Scientist: The site on this gammaproteobacterial DJ-1 family protein mixes small nonpolar and hydroxyl side chains with acidic and basic ones. How does a 92-residue minibinder cover such a surface without stranding charges or polar groups?

The target sequence is: MKVLVPIADGSEELEAVTMIDLLRRAGIDVTVASCTTDGGLEICASRGVKLVADHHISTLTDERYAMIALPGGMPGAELLRDSAPLLTLLTQQQGNGWIAAICAAPAVVLHSHGLIKGSATCHPAFQAQLPAANLMSDQPVVIDHDNRLVTSQGPGTAMTFALTLIEILAGADKRKLTAAPLCLAIE

The starting binder is: GIEEGKRKLKKIRDRVLELVKEGKEENVEEMFRLLEEFPKVIKEYFPDRDSDERKEALRILYALYNALVKRFGGREYLERFVRIVLRVLYGN

The two are predicted to dock like this:
């Protein structure tokens, strides 16, 4: 079971690292892929954190994933939107596996390419870009089971989002075991 | 054979790069016509998904698209190009 997490310059590092960290804690095989134009593996995230990917996205278009999980951030989401290798993977993923996206990514990456077919959410700053019929504006995480799409709102929902992805991929018991040592706040 | 496929792709690559260097926007349609030969050449000469030759052909295809976009700009070519890549990966 493999998950792809693409990253680009200006990606939201809290969202990206939270997904990568929690999925790996659950024993899920995560590939981190750079979406750079020069083929480099290093990106500078939206708040200046440098991240080094496992592979460049262009080497992965022949791979299959149980899930492709997209961080937000600007201009990161625009660079993801405009990546030909990533769009190839996302297009093939529909009907064949899960897509997950948080913050700017549901609107900027997925909706811009017509990849949202049902219920979704995104960061409030981008919700005007989603059709009203699809938008769940007050839900921190939205699961569209029919289209295998999971969306979430931003950095403050990133932990819950990642735990939701674990539950989808590995079940409720794995989610509970992964969550237990995280010291999550009660409120 | 494999060498004939390599020669065909090199010819396409060189021609597309020449058209990019010319910088005429009307060349974009001819460039896409040339890129659309990739699925046929790959299917005929590089059918093994794991071969180094097929991987190199895909790398060339992406490099040509990047050169096109760098010269002419435009998100409008992205989805058209992805359809070509999908034909390489999954056929028809």
């Amino acid at each position: 079971m493999k998950v792809l997490v693409p990253i680009a310059d200006g990606s939201e590092e809290l969202e990206a690292v939270t997904m990568i960290d929690l999925l790996r804690r659950a024993g899920i095989d995560v590939t981190v892929a750079s979406c750079t134009t020069d083929g480099g593996l290093e990106i500078c995230a939206s708040r200046g954190v440098k991240l080094v990917a496992d592979h460049h996205i262009s080497t992965l278009t022949d791979e299959r994933y149980a899930m492709i999980a997209l961080p937000g951030g600007m201009p990161g989401a625009e660079l993801l939107r405009d990546s030909a290798p990533l769009l190839t993977l996302l297009t093939q993923q529909q009907g064949n596996g899960w897509i997950a996206a948080i913050c700017a990514a549901p609107a900027v990456v997925l909706h811009s390419h017509g990849l949202i077919k049902g219920s979704a959410t995104c960061h409030p700053a981008f919700q005007a870009q989603l059709p009203a019929a699809n938008l769940m504006s007050d839900q921190p995480v939205v699961i569209d089971h029919d289209n295998r799409l999971v969306t979430s709102q931003g950095p403050g929902t990133a932990m819950t989002f990642a735990l939701t992805l674990i539950e989808i991929l590995a079940g409720a018991d794995k989610r509970k075991l992964t969550a237990a040592p995280l010291c999550l706040a009660i409120e | 054979g494999i060498e004939e496929g390599k020669r065909k792709l090199k010819k396409i690559r060189d021609r597309v790069l020449e058209l990019v260097k010319e910088g005429k926007e009307e060349n974009v349609e001819e460039m896409f016509r040339l890129l659309e030969e990739f699925p046929k050449v790959i299917k005929e000469y590089f059918p093994d998904r794991d071969s180094d030759e097929r991987k190199e052909a895909l790398r060339i295809l992406y490099a040509l698209y990047n050169a096109l976009v760098k010269r002419f700009g435009g998100r409008e070519y992205l989805e058209r190009f992805v359809r070509i890549v999908l034909r390489v990966l999954y056929g028809n």

Colleague: It begins by laying helices 3 and 4 across the target's A84, P85, L87 and T88, with arginines reaching the target's D62 and D82. All structures and binding outcomes here are computed predictions, not measurements. Each round mutates the parent, meaning the best design so far.

Scientist: How would you characterise the effect of L78I with E79D?

Colleague: Predicted binding suffers. Both sit in helix 4. I78 keeps the leucine's contacts with the target's D82, A84 and L87, but the shorter D79 loses the glutamate's hydrogen bond to the target's H113. The binder's R54 also loses its salt bridge to D62. Lost reach may matter, though the mutations can't be separated.

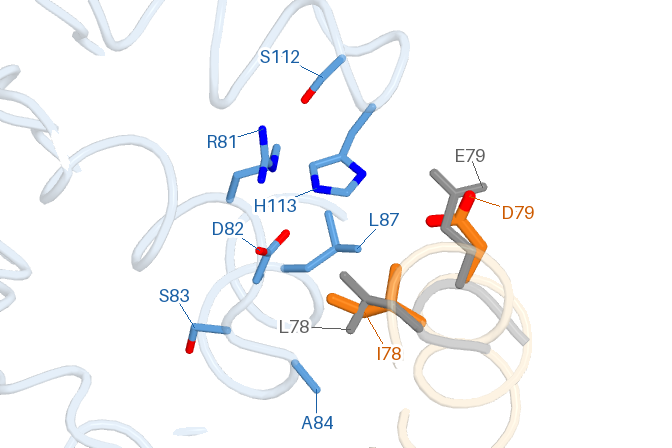
L78I and E79D near the target's D82, A84, L87 and H113, with old side chains gray, new ones orange and target residues blue. Each close-up shows one of several predicted models, with close polar atoms joined by dashes; the text follows the consensus of the predictions, so the two can differ.

Scientist: Is the R49E, R75Q variant a stronger binder?

Colleague: No, it's predicted to be much weaker, with no reliable binding arrangement. In the parent, the loop residue R49 pairs with the target's D62, and R75 in helix 4 with its D82. Removing both positive charges, and putting an acid where it could repel D62, plausibly explains the drop.

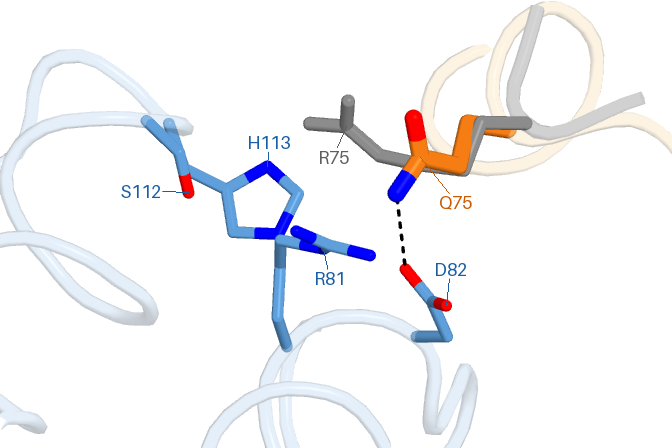
R75Q beside the target's R81 and D82.

Scientist: Would the binder bind better or worse after E53D and Y62F?

Colleague: Far better, by prediction, so this becomes the parent. Position 53 makes no lasting target contact either way. In helix 3, F62 keeps the tyrosine's packing against the target's T61, A84 and P85 and adds S58. Shedding the hydroxyl may let the ring settle without burying a polar group, although E53D could contribute indirectly.

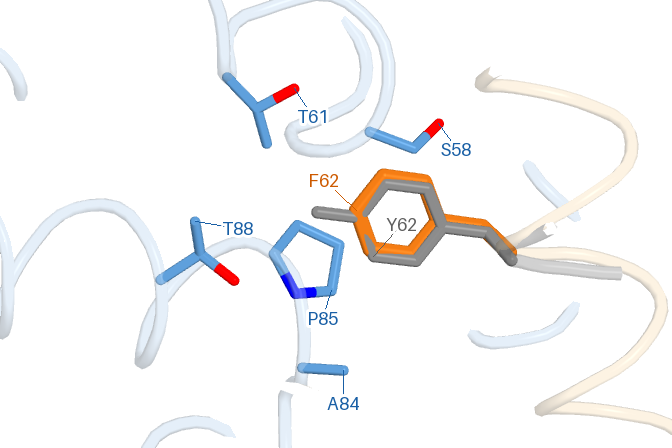
Y62F among the target's S58, T61, A84 and P85.

Scientist: Could E79Y with N92Q boost affinity?

Colleague: Yes, the models suggest so, and both carry forward. Y79 hydrogen-bonds to the target's H113, as the glutamate does, and also packs against H113 and L87. Tyrosine seems suited to a spot offering both a polar partner and nonpolar surface. Position 92, the binder's tail, has no steady contact before or after, so its share is unknown.

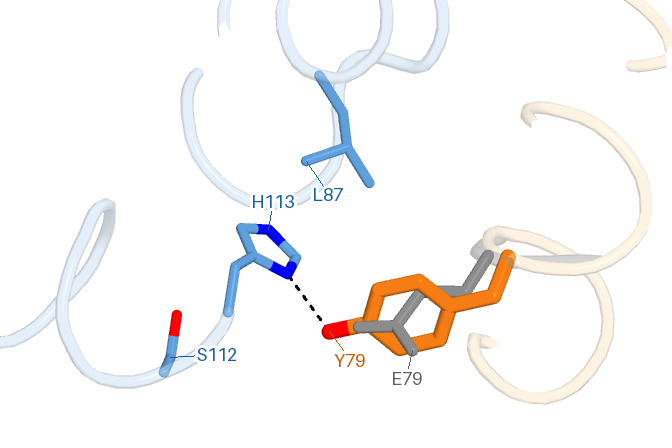
E79Y with the target's L87, S112 and H113.

Scientist: What consequence do R54V and R75K have?

Colleague: Modelled binding becomes weaker. In helix 3, V54 gives up the arginine's packing and salt bridge with the target's D62. K75 stays positive but loses the D82 bridge, while remaining near the target's like-charged R81. The binder's K55 picks up D62, apparently without compensating. Charge alone may not replace arginine's reach and broad tip.

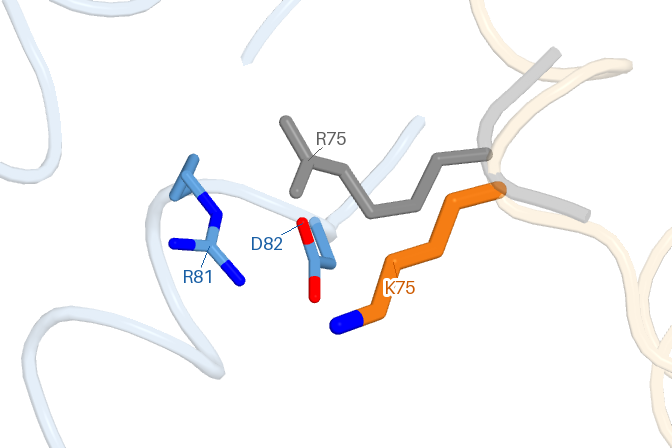
R75K next to the target's R81 and D82.

Scientist: How does the pair R49Y and L89E affect binding?

Colleague: It suffers in the prediction. Y49 still rests on the target's D62 but cannot form a salt bridge, and R54's bridge goes too. In helix 4, E89 keeps the leucine's contact with the target's T61 and adds hydrogen bonds to T61 and the D62 backbone, yet brings acid close to acid. The charge penalty probably outweighs those bonds.

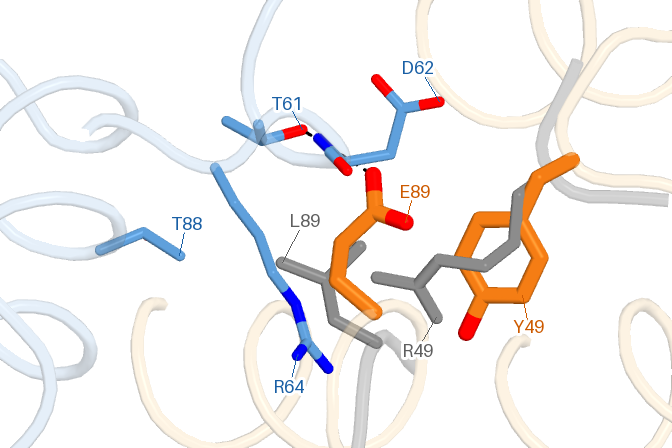
L89E and R49Y around the target's T61, D62 and R64.

Scientist: Do F62L and L78F make a stronger binder?

Colleague: No, a far weaker one is expected, and no dependable complex emerges. The parent's F62 covers the target's S58, T61, A84 and P85, while L78 fits against D82, A84 and L87. Leucine may underfill the first spot, or phenylalanine crowd the second.

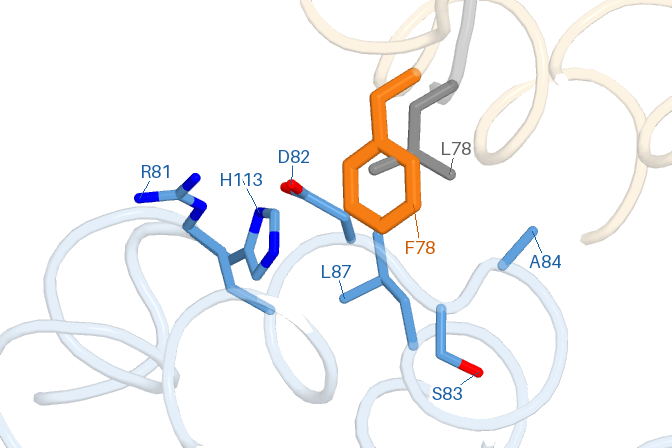
L78F near the target's D82, A84 and L87.

Scientist: Better or worse after L58I and L86T?

Colleague: Much worse, the models say. The binder's position 58, in helix 3, only grazes the target with either residue. In helix 4, L86 packs against the target's T88, whereas T86 merely brushes T88 and Q92. Lost nonpolar contact may contribute, and both new residues branch at the beta carbon, which helices tend to disfavor.

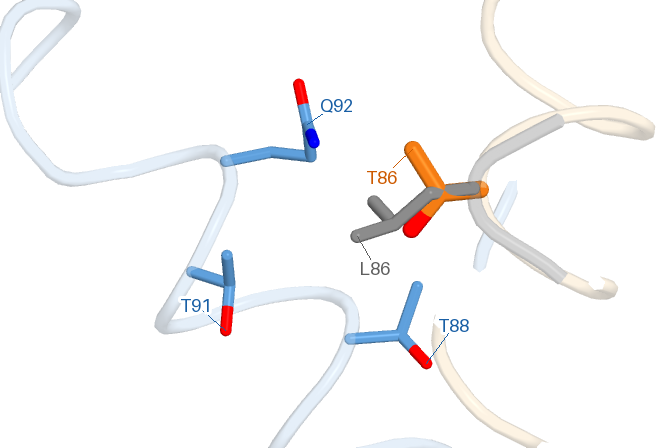
L86T opposite the target's T88, T91 and Q92.

Scientist: Might R54Q with V85F raise affinity?

Colleague: No, predicted affinity falls sharply, and the binder finds no convincing placement. Neutral glutamine cannot replace R54's salt bridge to the target's D62. V85, in helix 4, lies against the target's T88, where a phenyl ring may be too bulky. Either could be responsible.

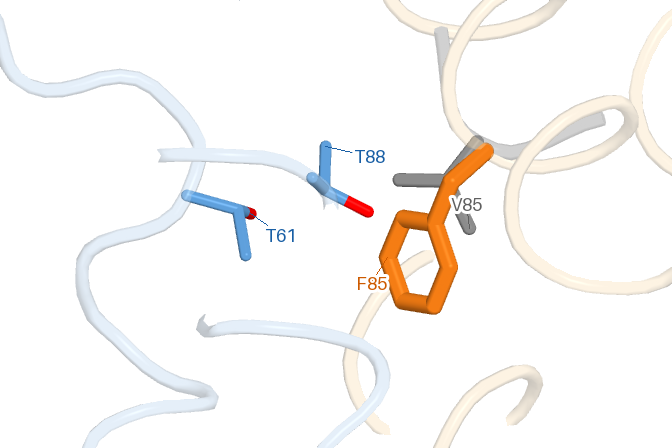
V85F with the target's T61 and T88.

Scientist: What follows from F62V and V82A?

Colleague: Computed binding becomes far weaker, again without a trustworthy complex. In the parent, V82 of helix 4 touches the target's A84, L87 and T88, and F62 meets A84 as well. Shrinking both presumably hollows out the middle of the interface.

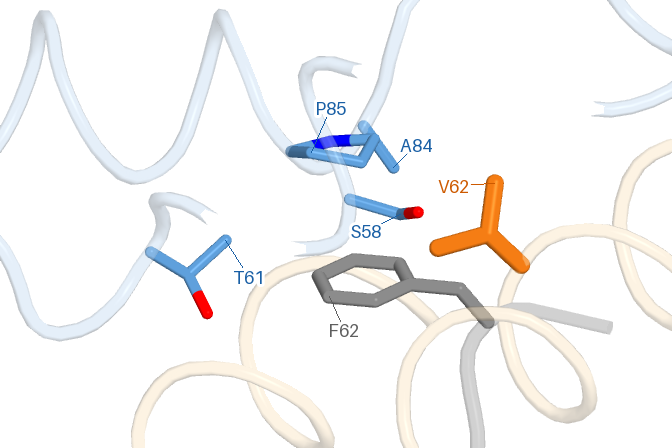
F62V facing the target's S58, T61, A84 and P85.

Scientist: How would you describe the effect of V85I and L86F?

Colleague: Binding is predicted to suffer. I85 keeps the valine's contact with the target's T88, F86 extends from T88 to T91 and Q92, and the binder's Y90 gains a hydrogen bond to Q92. These contacts don't explain the loss; touching more residues need not mean fitting better.

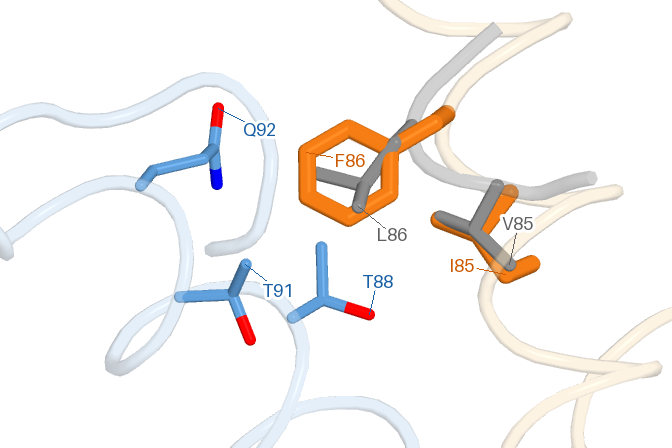
L86F and V85I against the target's T88, T91 and Q92.

Scientist: Is the variant with R54S and R75Q stronger?

Colleague: No, it's modelled as far weaker. S54 no longer holds the target's D62, and Q75 trades the D82 salt bridge for a hydrogen bond. The binder's D50 also ends up near D62, like charge against like. Neutral polar groups seem poor substitutes for this pair of arginines.

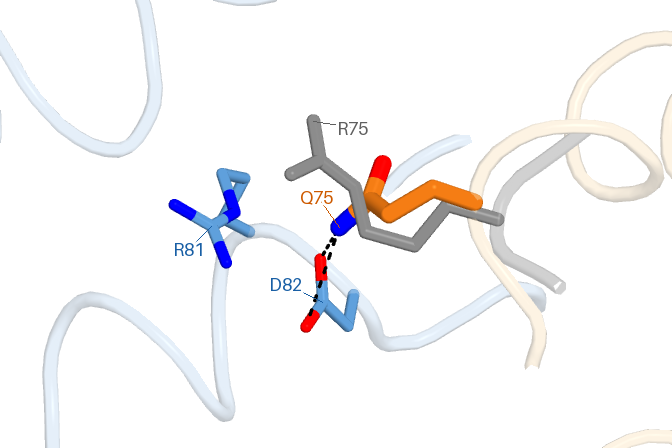
R75Q alongside the target's R81 and D82.

Scientist: Would N66D and L89V leave binding better or worse?

Colleague: Neither; the prediction is similar, so the parent stays. Position 66, in helix 3, only skims the target's T37 as either amide or acid. V89 keeps the leucine's packing on the target's T61 and adds Q92. These positions appear to have some latitude, unless the effects cancel.

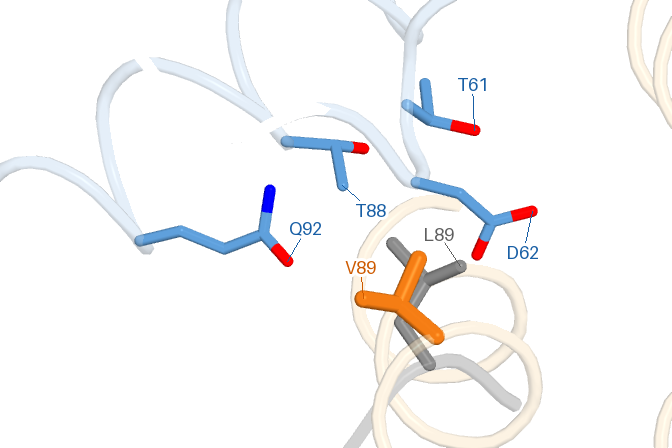
L89V near the target's T61 and Q92.

Scientist: Could R54H and Y90L improve affinity?

Colleague: No, they're expected to reduce it. Histidine is shorter and mostly neutral, and H54 loses the target's D62. Near the end of helix 4, Y90 hydrogen-bonds to the target's R64 and packs against R64 and Q92, while L90 holds neither. Both losses plausibly count.

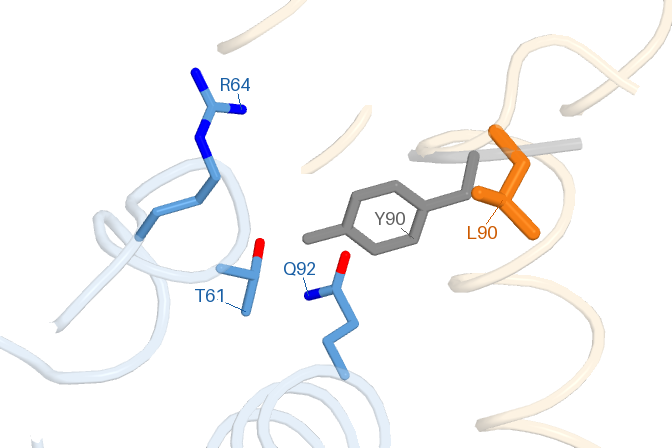
Y90L with the target's T61, R64 and Q92.

Scientist: What do R49Q and R54H do to binding?

Colleague: It weakens in the model. Q49 hardly reaches the target's D62 and H54 makes no stable contact, so both salt bridges to that aspartate disappear. R49's unfavorable closeness to the target's R64 goes too, but that relief seems insufficient.

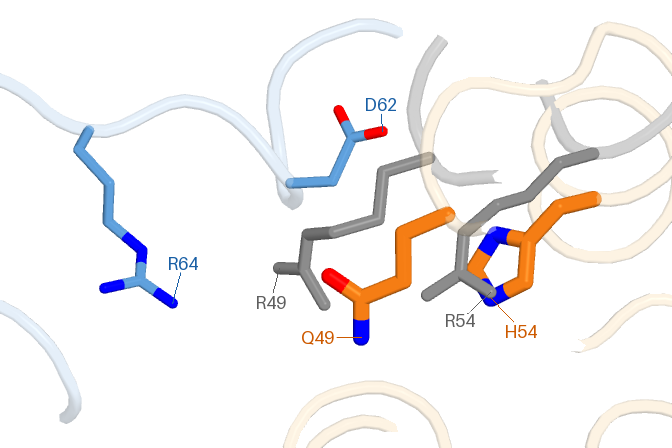
R49Q and R54H by the target's D62 and R64.

Scientist: How would you characterise F62K with Y90F?

Colleague: Predicted binding suffers badly, with no well-defined complex. Lysine would put a charge where F62 packs against the target's uncharged S58, T61, A84 and P85, and F90 lacks the hydroxyl available to bond with R64. Burying a charge looks the costlier, but that is inference.

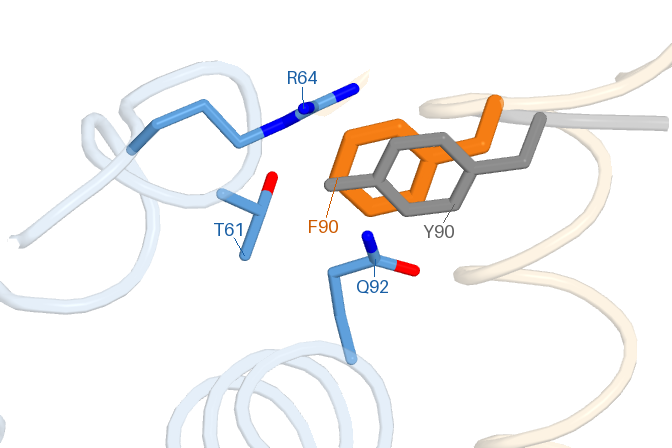
Y90F near the target's T61, R64 and Q92, with the variant laid onto the parent's pose.

Scientist: Does M31I with D50S give a stronger binder?

Colleague: Yes, far stronger by prediction, and it becomes the parent. Neither position 31, in helix 2, nor 50, in a loop, steadily touches the target before or after. Elsewhere, the binder's Y90 gains hydrogen bonds to the target's T61 and L86 reaches Q92, while V85 and L89 lose their packing on T88 and T61. Removing an acid near the target's D62 and E63 might help, or the binder may settle differently; the contacts don't establish the cause.

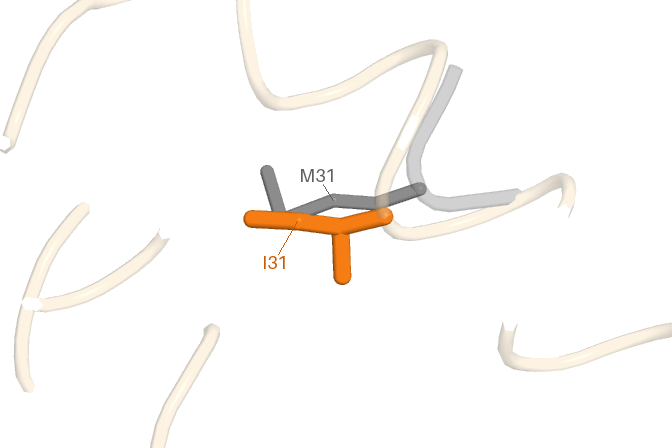
M31I, with no target residue close enough to be drawn.

Scientist: Which design comes out best overall?

Colleague: That one, carrying M31I, D50S, E53D, Y62F, E79Y and N92Q. It is predicted to bind far better than the start, with a confidently modelled interface.

Its sequence is: GIEEGKRKLKKIRDRVLELVKEGKEENVEEIFRLLEEFPKVIKEYFPDRSSDDRKEALRILFALYNALVKRFGGREYLYRFVRIVLRVLYGQ

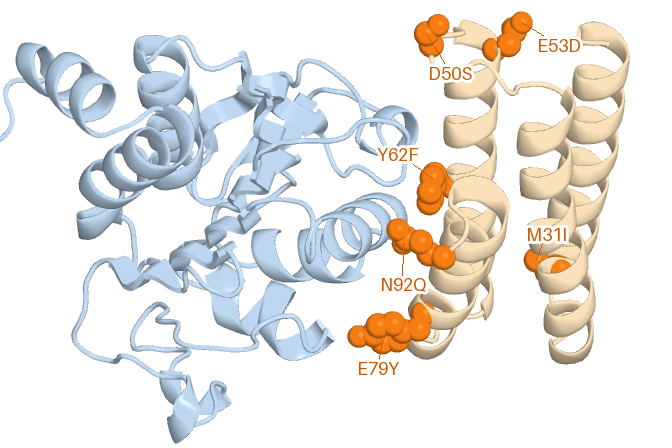
The final complex, with the target pale blue, the binder pale orange and side chains that differ from the start as orange spheres.

Scientist: So what does this target want from a binder?

Colleague: The predictions favor a snug nonpolar center: the binder's F62 against the target's S58, T61, A84 and P85, with L78, V82 and L86 along the helix bearing A84, L87 and T88. The binder's Y65 and F81 also cover A84. At the edges they favor tyrosines that both pack and hydrogen-bond, Y79 at the target's H113 and Y90 at its T61 and D62. They also favor arginines, at 49 and 54 for the target's D62 and at 75 for its D82.

They disfavor replacing those arginines, adding acids near the target's D62, putting a smaller or charged residue at binder position 62, and adding bulk at 78, 85 or 86. Because every round pairs two mutations, these preferences for individual positions remain inferences.